# Reading the interface of a minibinder against a bacterial response regulatory domain

The starting design is a 94-residue helical minibinder whose target is a bacterial response regulatory domain-containing protein. Nothing here is measured in a laboratory: structures and outcomes alike are computed predictions.

Target: MEKPIRILAVDDEESFTFFVKLNLESNTMHDFKILTANRGEEGLKMAKIYKPDLILLDVMMPDMSGAEVAEELLLDDRTKNIPIIFITALVKRDEVKNDSGTVGGREFMAKPVSKEELVKRIETTLHLNQG

Starting design: RRRRRRRYRRRRRRFVRRIRREVERIREEFESGDLSEEEVRASLRELAWRLASLPGENALYMAVLAAMIFEIISKSGSASEALARILELLDKEL

In silico complex, binder last:
Amino acid sequence: MEKPIRILAVDDEESFTFFVKLNLESNTMHDFKILTANRGEEGLKMAKIYKPDLILLDVMMPDMSGAEVAEELLLDDRTKNIPIIFITALVKRDEVKNDSGTVGGREFMAKPVSKEELVKRIETTLHLNQG
Amino acid sequence: RRRRRRRYRRRRRRFVRRIRREVERIREEFESGDLSEEEVRASLRELAWRLASLPGENALYMAVLAAMIFEIISKSGSASEALARILELLDKEL
């Protein structure tokens, strides 16, 4: 049996992390296991301990910015290679100027995020539907 | 273990201070009447794109910071609000 795909969602909005967990763990095509953190520092600790396959990271959090969390993940050998999809609460995606959802070559998703968009972006980032 | 984290943060803070000074100049030009509401927003977007395009060790940090600035511009109802919120953000990053 293949191991579950472990995803860490770091976002201070508990409703958002609950939404992610509910919608990904119900997926029938992939065996997702969702870890949640509602503080940036907590997310960092969990990333180091559990070494998830992917991190969903909110850019705006009250204790640590997403930029600080991303920097800390990059600077630690345990976490530096874990792919990150950044979550933003942009009102309109035209502020990012890129239909692919990238800023400086990094993957971004704008809230509100559909279940389908979540799964698709995760599949692409982890190369799950290649074949 | 290397002291890479301390050097990274020191350089990052230097960049943040520089960006803060640029935002302060935009605010001063807005308050003096030299820039319109739309010109302030355009200047802030241009700044954010320059951050997102920076190469180097802090490139990831700067790209995420740029995304945060775009979010503030998008969610702010006025140039004054955008400037205040971006300066507050930059102060927290120091």
């Amino acid at each position: 049996m293949e191991k579950p795909i472990r995803i860490l969602a770091v976002d201070d909005e508990e409703s958002f992390t609950f939404f992610v967990k509910l919608n990904l763990e119900s997926n029938t095509m992939h065996d997702f296991k969702i870890l949640t953190a509602n503080r940036g520092e907590e997310g960092l600790k969990m990333a180091k301990i559990y070494k998830p396959d992917l991190i969903l990271l909110d850019v705006m959090m009250p204790d640590m910015s997403g930029a600080e969390v991303a920097e800390e993940l990059l600077l630690d050998d345990r976490t530096k290679n874990i792919p990150i999809i950044f979550i933003t609460a942009l009102v309109k995606r035209d502020e990012v100027k890129n239909d692919s959802g990238t800023v400086g070559g990094r993957e971004f998703m704008a809230k509100p995020v559909s279940k389908e968009e979540l799964v698709k972006r995760i599949e692409t980032t982890l190369h799950l539907n290649q074949g | 273990r290397r002291r890479r984290r301390r050097r990274y943060r020191r350089r990052r803070r230097r960049f943040v201070r520089r960006i803060r000074r640029e935002v302060e100049r935009i605010r001063e030009e807005f308050e003096s009447g030299d820039l319109s509401e739309e010109e302030v927003r355009a200047s802030l977007r241009e700044l954010a794109w320059r951050l997102a395009s920076l190469p180097g060790e802090n490139a990831l940090y700067m790209a995420v910071l740029a995304a945060m600035i775009f979010e503030i511009i998008s969610k702010s109802g006025s140039a004054s609000e955008a400037l205040a919120r971006i300066l507050e953000l930059l102060d927290k990053e120091l």

The binder's third helix forms the centre of the interface, laying L60, Y61, V64, A67 and M68 across a largely nonpolar patch that includes target V59, M60, F86 and F108. The first helix pairs three arginines with target E71 and E72, while the second and fourth add contacts at the edges. Each trial makes a substitution in the working design, meaning the best binder so far.

## The central helix

Trial 1. Is binding to the target worse or better with V64G?

Prediction: Neither; it is about unchanged, and valine stays. Binder V64 rests against target V59, G66, A67 and F86, whereas glycine only grazes this patch. Binder A67 picks up target V59, which may compensate in this setting, although binder L60 loses target R106.

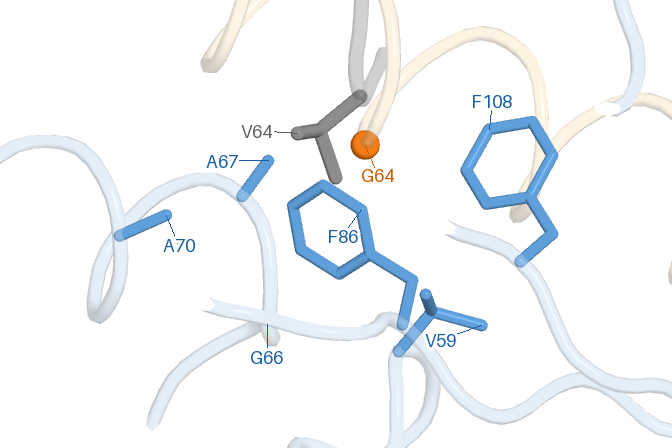
V64G, with the old side chain in gray, the new residue in orange and target V59, G66, A67 and F86 in blue. Throughout, dashed lines are the polar contacts of just the one model drawn; the description keeps to bonds found in a majority of the models.

Trial 2. Is the interaction likely to be reinforced by V64M?

Prediction: No, it is likely to be badly undermined. Valine sits against target V59, G66, A67 and F86, but the methionine variant cannot be placed reliably. The longer side chain may not fit, though there are no dependable contacts to confirm this.

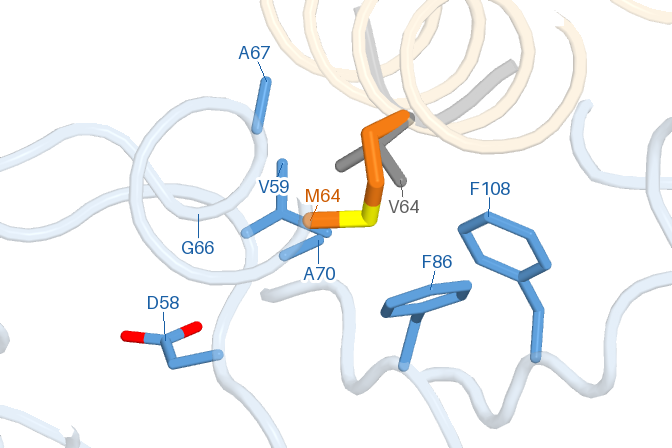
V64M beside target V59, G66, A67 and F86.

Trial 3. What is the consequence of M68I for binding?

Prediction: Essentially unaltered binding, so methionine stays. Isoleucine keeps the contacts with target V59 and M60 and gives up target S65. This suggests that covering the two nonpolar residues is the position's main job.

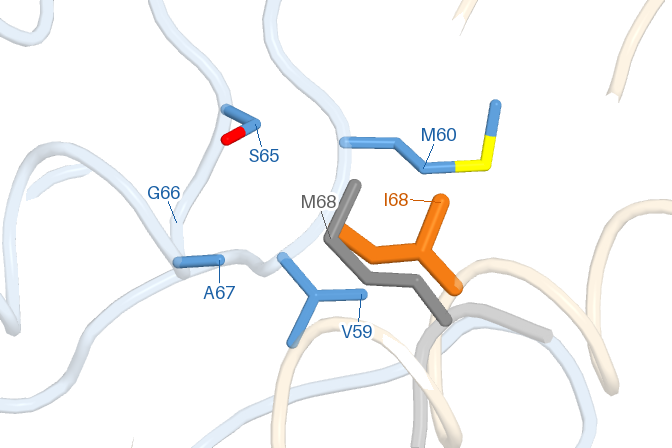
M68I with target V59, M60 and S65.

Trial 4. Does E71V help, hurt or make no difference?

Prediction: It hurts. Binder E71 hydrogen-bonds to target T88 and the backbone of target A89, while lying against target A89 and L90. Valine touches target T88, but its side chain cannot form hydrogen bonds, which probably explains the loss.

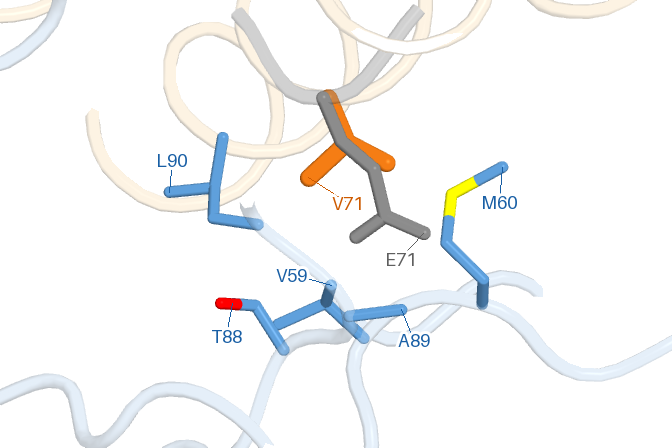
E71V with target T88, A89 and L90.

Trial 5. Is A59L favourable or unfavourable for binding?

Prediction: Unfavourable. Binder A59 just brushes target R106, and with leucine no trustworthy arrangement of the complex emerges. Crowding is possible, but the contacts cannot establish a cause.

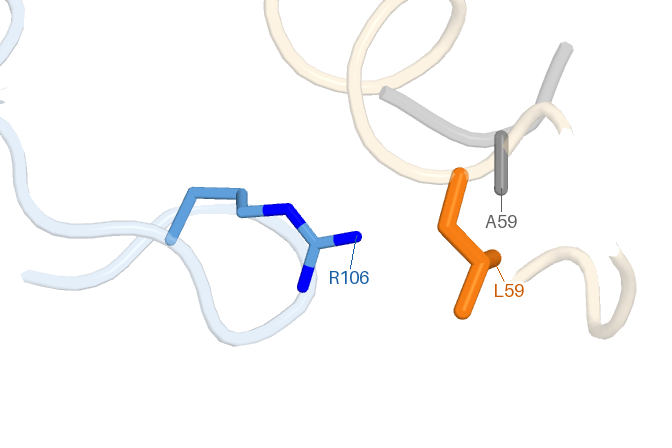
A59L next to target R106.

Trial 6. In which direction, if any, does E71S move binding?

Prediction: Downward; binding deteriorates. Serine only skims target T88, A89 and L90, and the glutamate's hydrogen bonds disappear. A new bond from binder K92 to the backbone of target P62 does not make up for them. Read alongside valine, this suggests that the position needs both reach and a hydrogen-bonding tip.

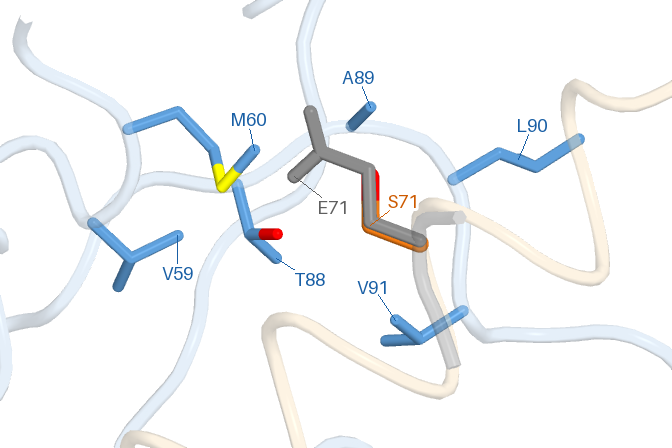
E71S near target T88, A89 and L90.

Trial 7. Does F70Y make binding worse or better?

Prediction: Worse. Both rings lie against target E95, and binder K92 again gains a hydrogen bond to the backbone of target P62, so the contacts do not explain the decline. The added hydroxyl may be poorly accommodated here.

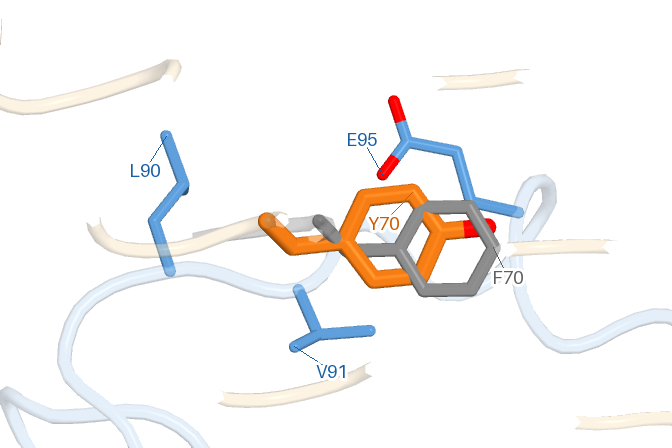
F70Y with target L90, V91 and E95.

## The first helix and the flanks of the central helix

Trial 8. Is R9Y likely to reinforce the interaction?

Prediction: Yes, greatly, and R9Y enters the working design. Binder R9 forms a salt bridge with target E72. Tyrosine keeps that partner through a hydrogen bond and also lies against target E71 and L75. The ring probably suits this target helix because it can cover leucine and the carbon stem of a glutamate while still offering a polar group.

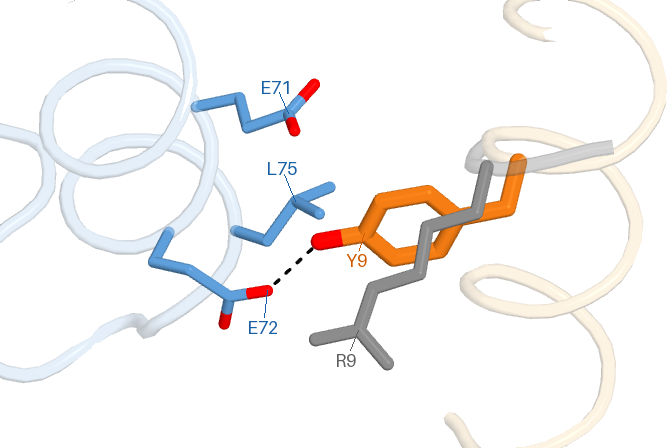
R9Y with target E71, E72 and L75.

Trial 9. How would you summarise the effect of F70L on binding?

Prediction: Enhanced binding, and F70L is carried forward. In the working design, binder F70 makes only glancing contact with target L90, V91, E95 and V103, and leucine merely brushes target L90. No new contact explains the gain. A smaller nonpolar side chain may let the surrounding helix settle more comfortably.

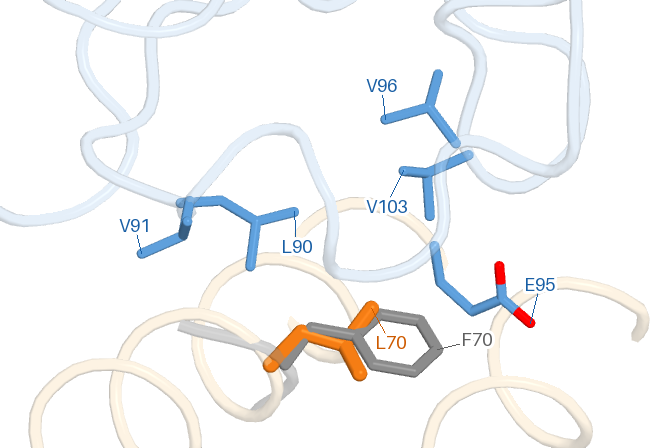
F70L among target L90, V91, E95, V96 and V103.

Trial 10. How does R5K rate: helpful, harmful or neutral?

Prediction: Harmful. Binder R5 forms a salt bridge with target E72, whereas lysine loses it and only grazes target L75. Binder V64 gains target G66, without rescuing the variant. Since the charge is the same, arginine's longer reach and broader tip are the likely difference.

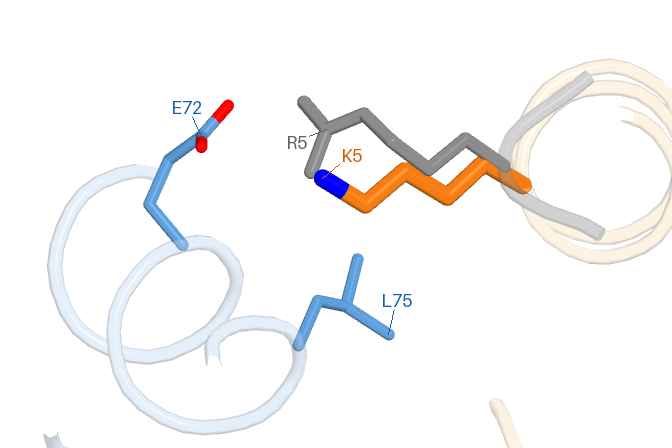
R5K with target E72 and L75.

Trial 11. Would you call R12K favourable or unfavourable?

Prediction: Unfavourable. Lysine keeps the salt bridge to target E71 and also presses against that residue, while binder Y9 loses its contact with it. Gains elsewhere (binder R5, W49 and S74 against target L75, K97 and L90, respectively) leave the cause uncertain, but lysine may disturb the seating of the tyrosine.

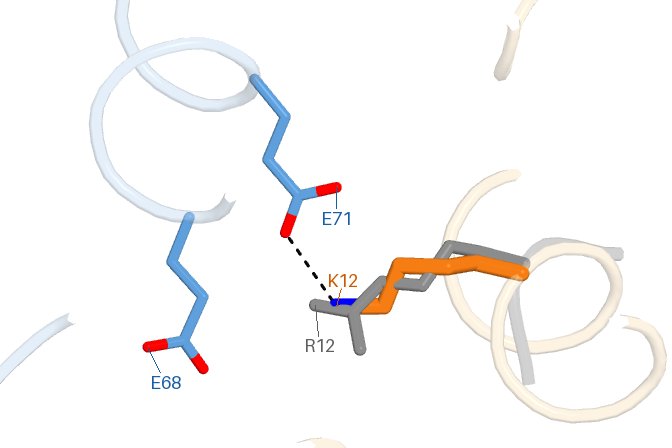
R12K with target E68 and E71.

Trial 12. Which way, if either, does binding shift with L65F?

Prediction: There is no clear shift, and leucine stays. Both side chains only skim target A67, so the ring apparently adds bulk without adding useful contact.

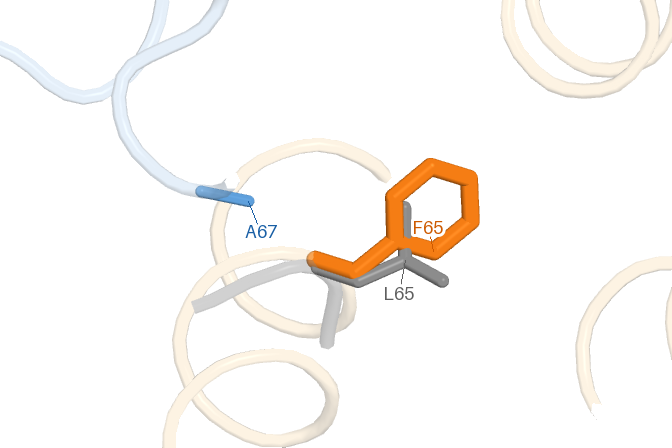
L65F near target A67.

Trial 13. Is binding worse or better with L70N?

Prediction: Worse. Leucine's light touch on target L90 gives way to no consistent contact. So small a change is an incomplete explanation, but there is a pattern: tyrosine fares worse than phenylalanine, and asparagine worse than leucine. Binder position 70 seems to prefer a nonpolar side chain of moderate size.

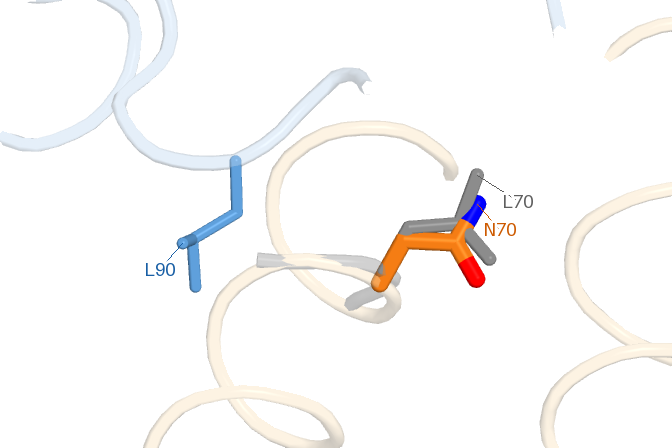
L70N near target L90.

Trial 14. Is the interaction likely to be reinforced by Y9D?

Prediction: No, it is likely to be severely undermined. Aspartate gives up the tyrosine's packing against target E71 and L75 and its hydrogen bond to target E72, and it puts a negative charge near target E71. Lost packing and repulsion probably outweigh the contacts that binder R5, R12 and V64 gain with target L75, E71 and G66, respectively.

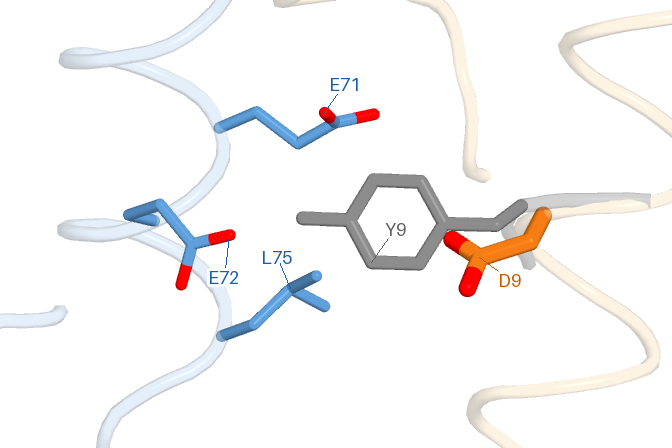
Y9D with target E71, E72 and L75.

## The second helix and the neighbouring core

Trial 15. What does R45V mean for binding?

Prediction: Enhanced binding, and R45V joins the working design. Binder R45 pairs with target E95 in the starting design, but by now has no stable partner on the target. Valine lightly touches target E95, and binder A67 gains target V103. Replacing a long, unpaired charged side chain may improve the fit nearby, so the benefit could be indirect.

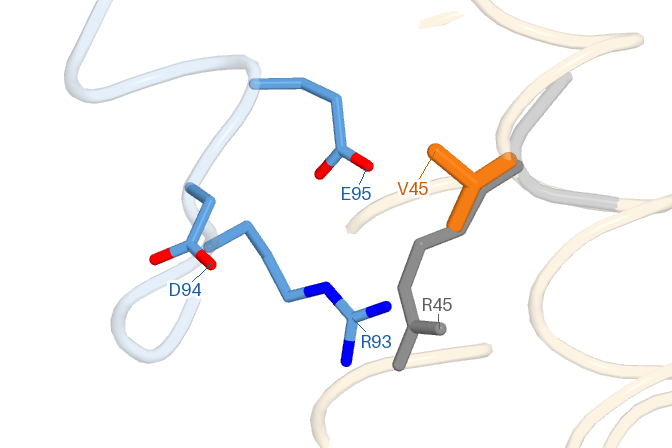
R45V with target R93, D94 and E95.

Trial 16. Does A42Q help, hurt or leave binding alone?

Prediction: It is neutral, and alanine stays. Binder A42 has no lasting target contact, and glutamine just reaches target E95, while binder A67 loses target V103. The position seems too peripheral for this substitution to matter much.

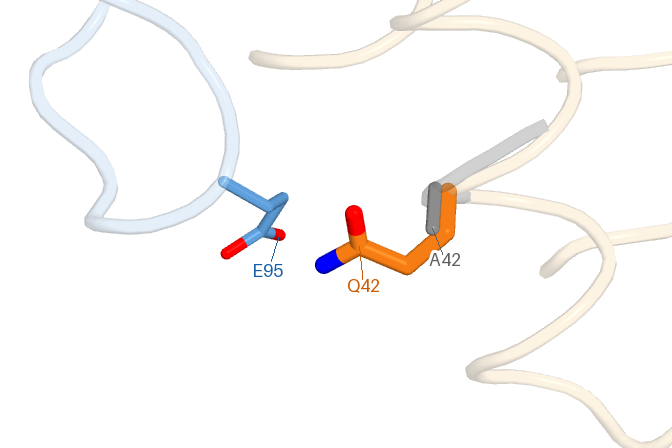
A42Q near target E95.

Trial 17. Is W49Y favourable or unfavourable for binding?

Prediction: Neither; it looks neutral, and tryptophan stays. Binder W49, which starts out against target V96, has no regular contact in the working design. Tyrosine adds a hydrogen bond to the backbone of target K97, while binder A67 loses target V103. The two may cancel, or a bond at the rim may offer little over one to water.

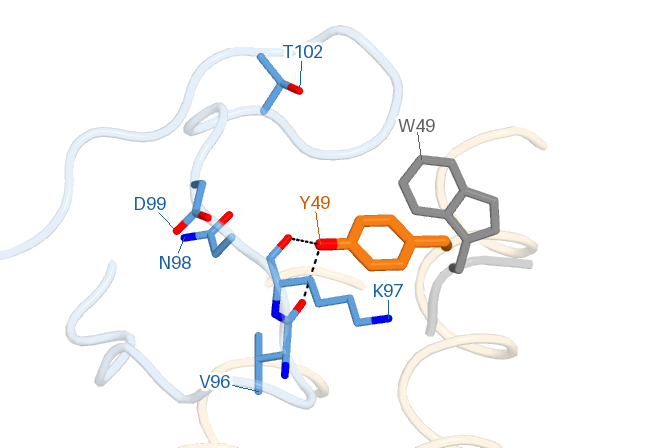
W49Y with target V96, K97 and N98.

Trial 18. In which direction, if any, does V64G move binding in the current working design?

Prediction: Sharply downward, so valine stays. Its packing against target V59, A67 and F86 fades to glancing contact. Binder L60, A67 and I72 also lose target L74, V103 and M60, respectively, although binder A63 gains target F108 and binder A67 gains target V59. The same substitution is neutral in trial 1, which suggests that the interface now depends more on this valine. Tolerance in one design need not carry over to another.

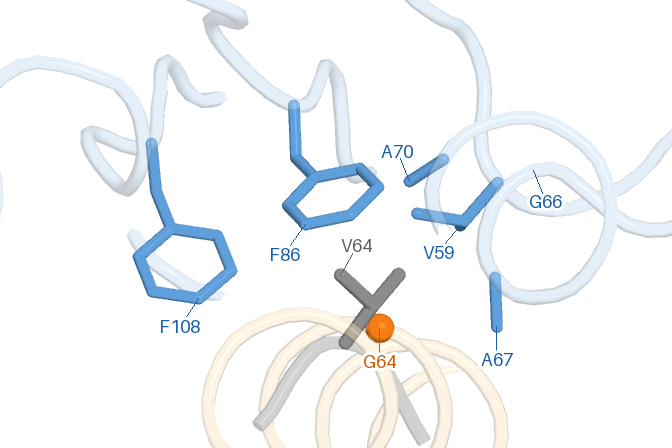
V64G with target V59, A67, F86 and F108.

## The whole interface

The best design is R9Y+R45V+F70L, predicted to bind far better than the starting design, with a confidently modelled interface. In this complex, binder L70 rests against target V96.

Final design: RRRRRRRYYRRRRRFVRRIRREVERIREEFESGDLSEEEVRASLVELAWRLASLPGENALYMAVLAAMILEIISKSGSASEALARILELLDKEL

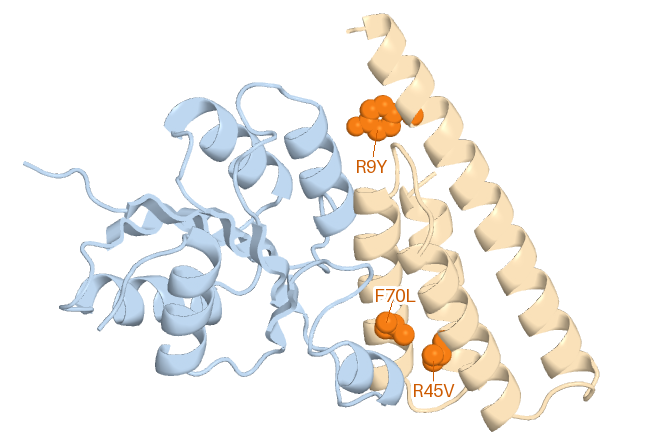
The whole final complex, with the target in pale blue, the binder in pale orange and the side chains that differ from the start as orange spheres.

The predictions favour a nonpolar face on the central helix, formed by binder L60, Y61, V64, A67 and M68, over the patch around target V59, M60, F86 and F108. Valine is the safest choice tried at binder position 64, while position 68 accepts methionine or isoleucine. Further along, they favour leucine at binder position 70 and a glutamate at 71 that can hydrogen-bond to target T88 and the backbone of target A89.

Against target E71, E72 and L75, they favour arginines at binder positions 5 and 12, with a tyrosine at 9 that combines packing with a hydrogen bond. Valine is preferred to arginine at binder position 45, while 42, 49 and 65 tolerate the substitutions tried.

On the binder, the predictions argue against a negative charge at 9, lysine at 5 or 12, leucine at 59, methionine or glycine at 64, added polarity at 70 and short side chains at 71.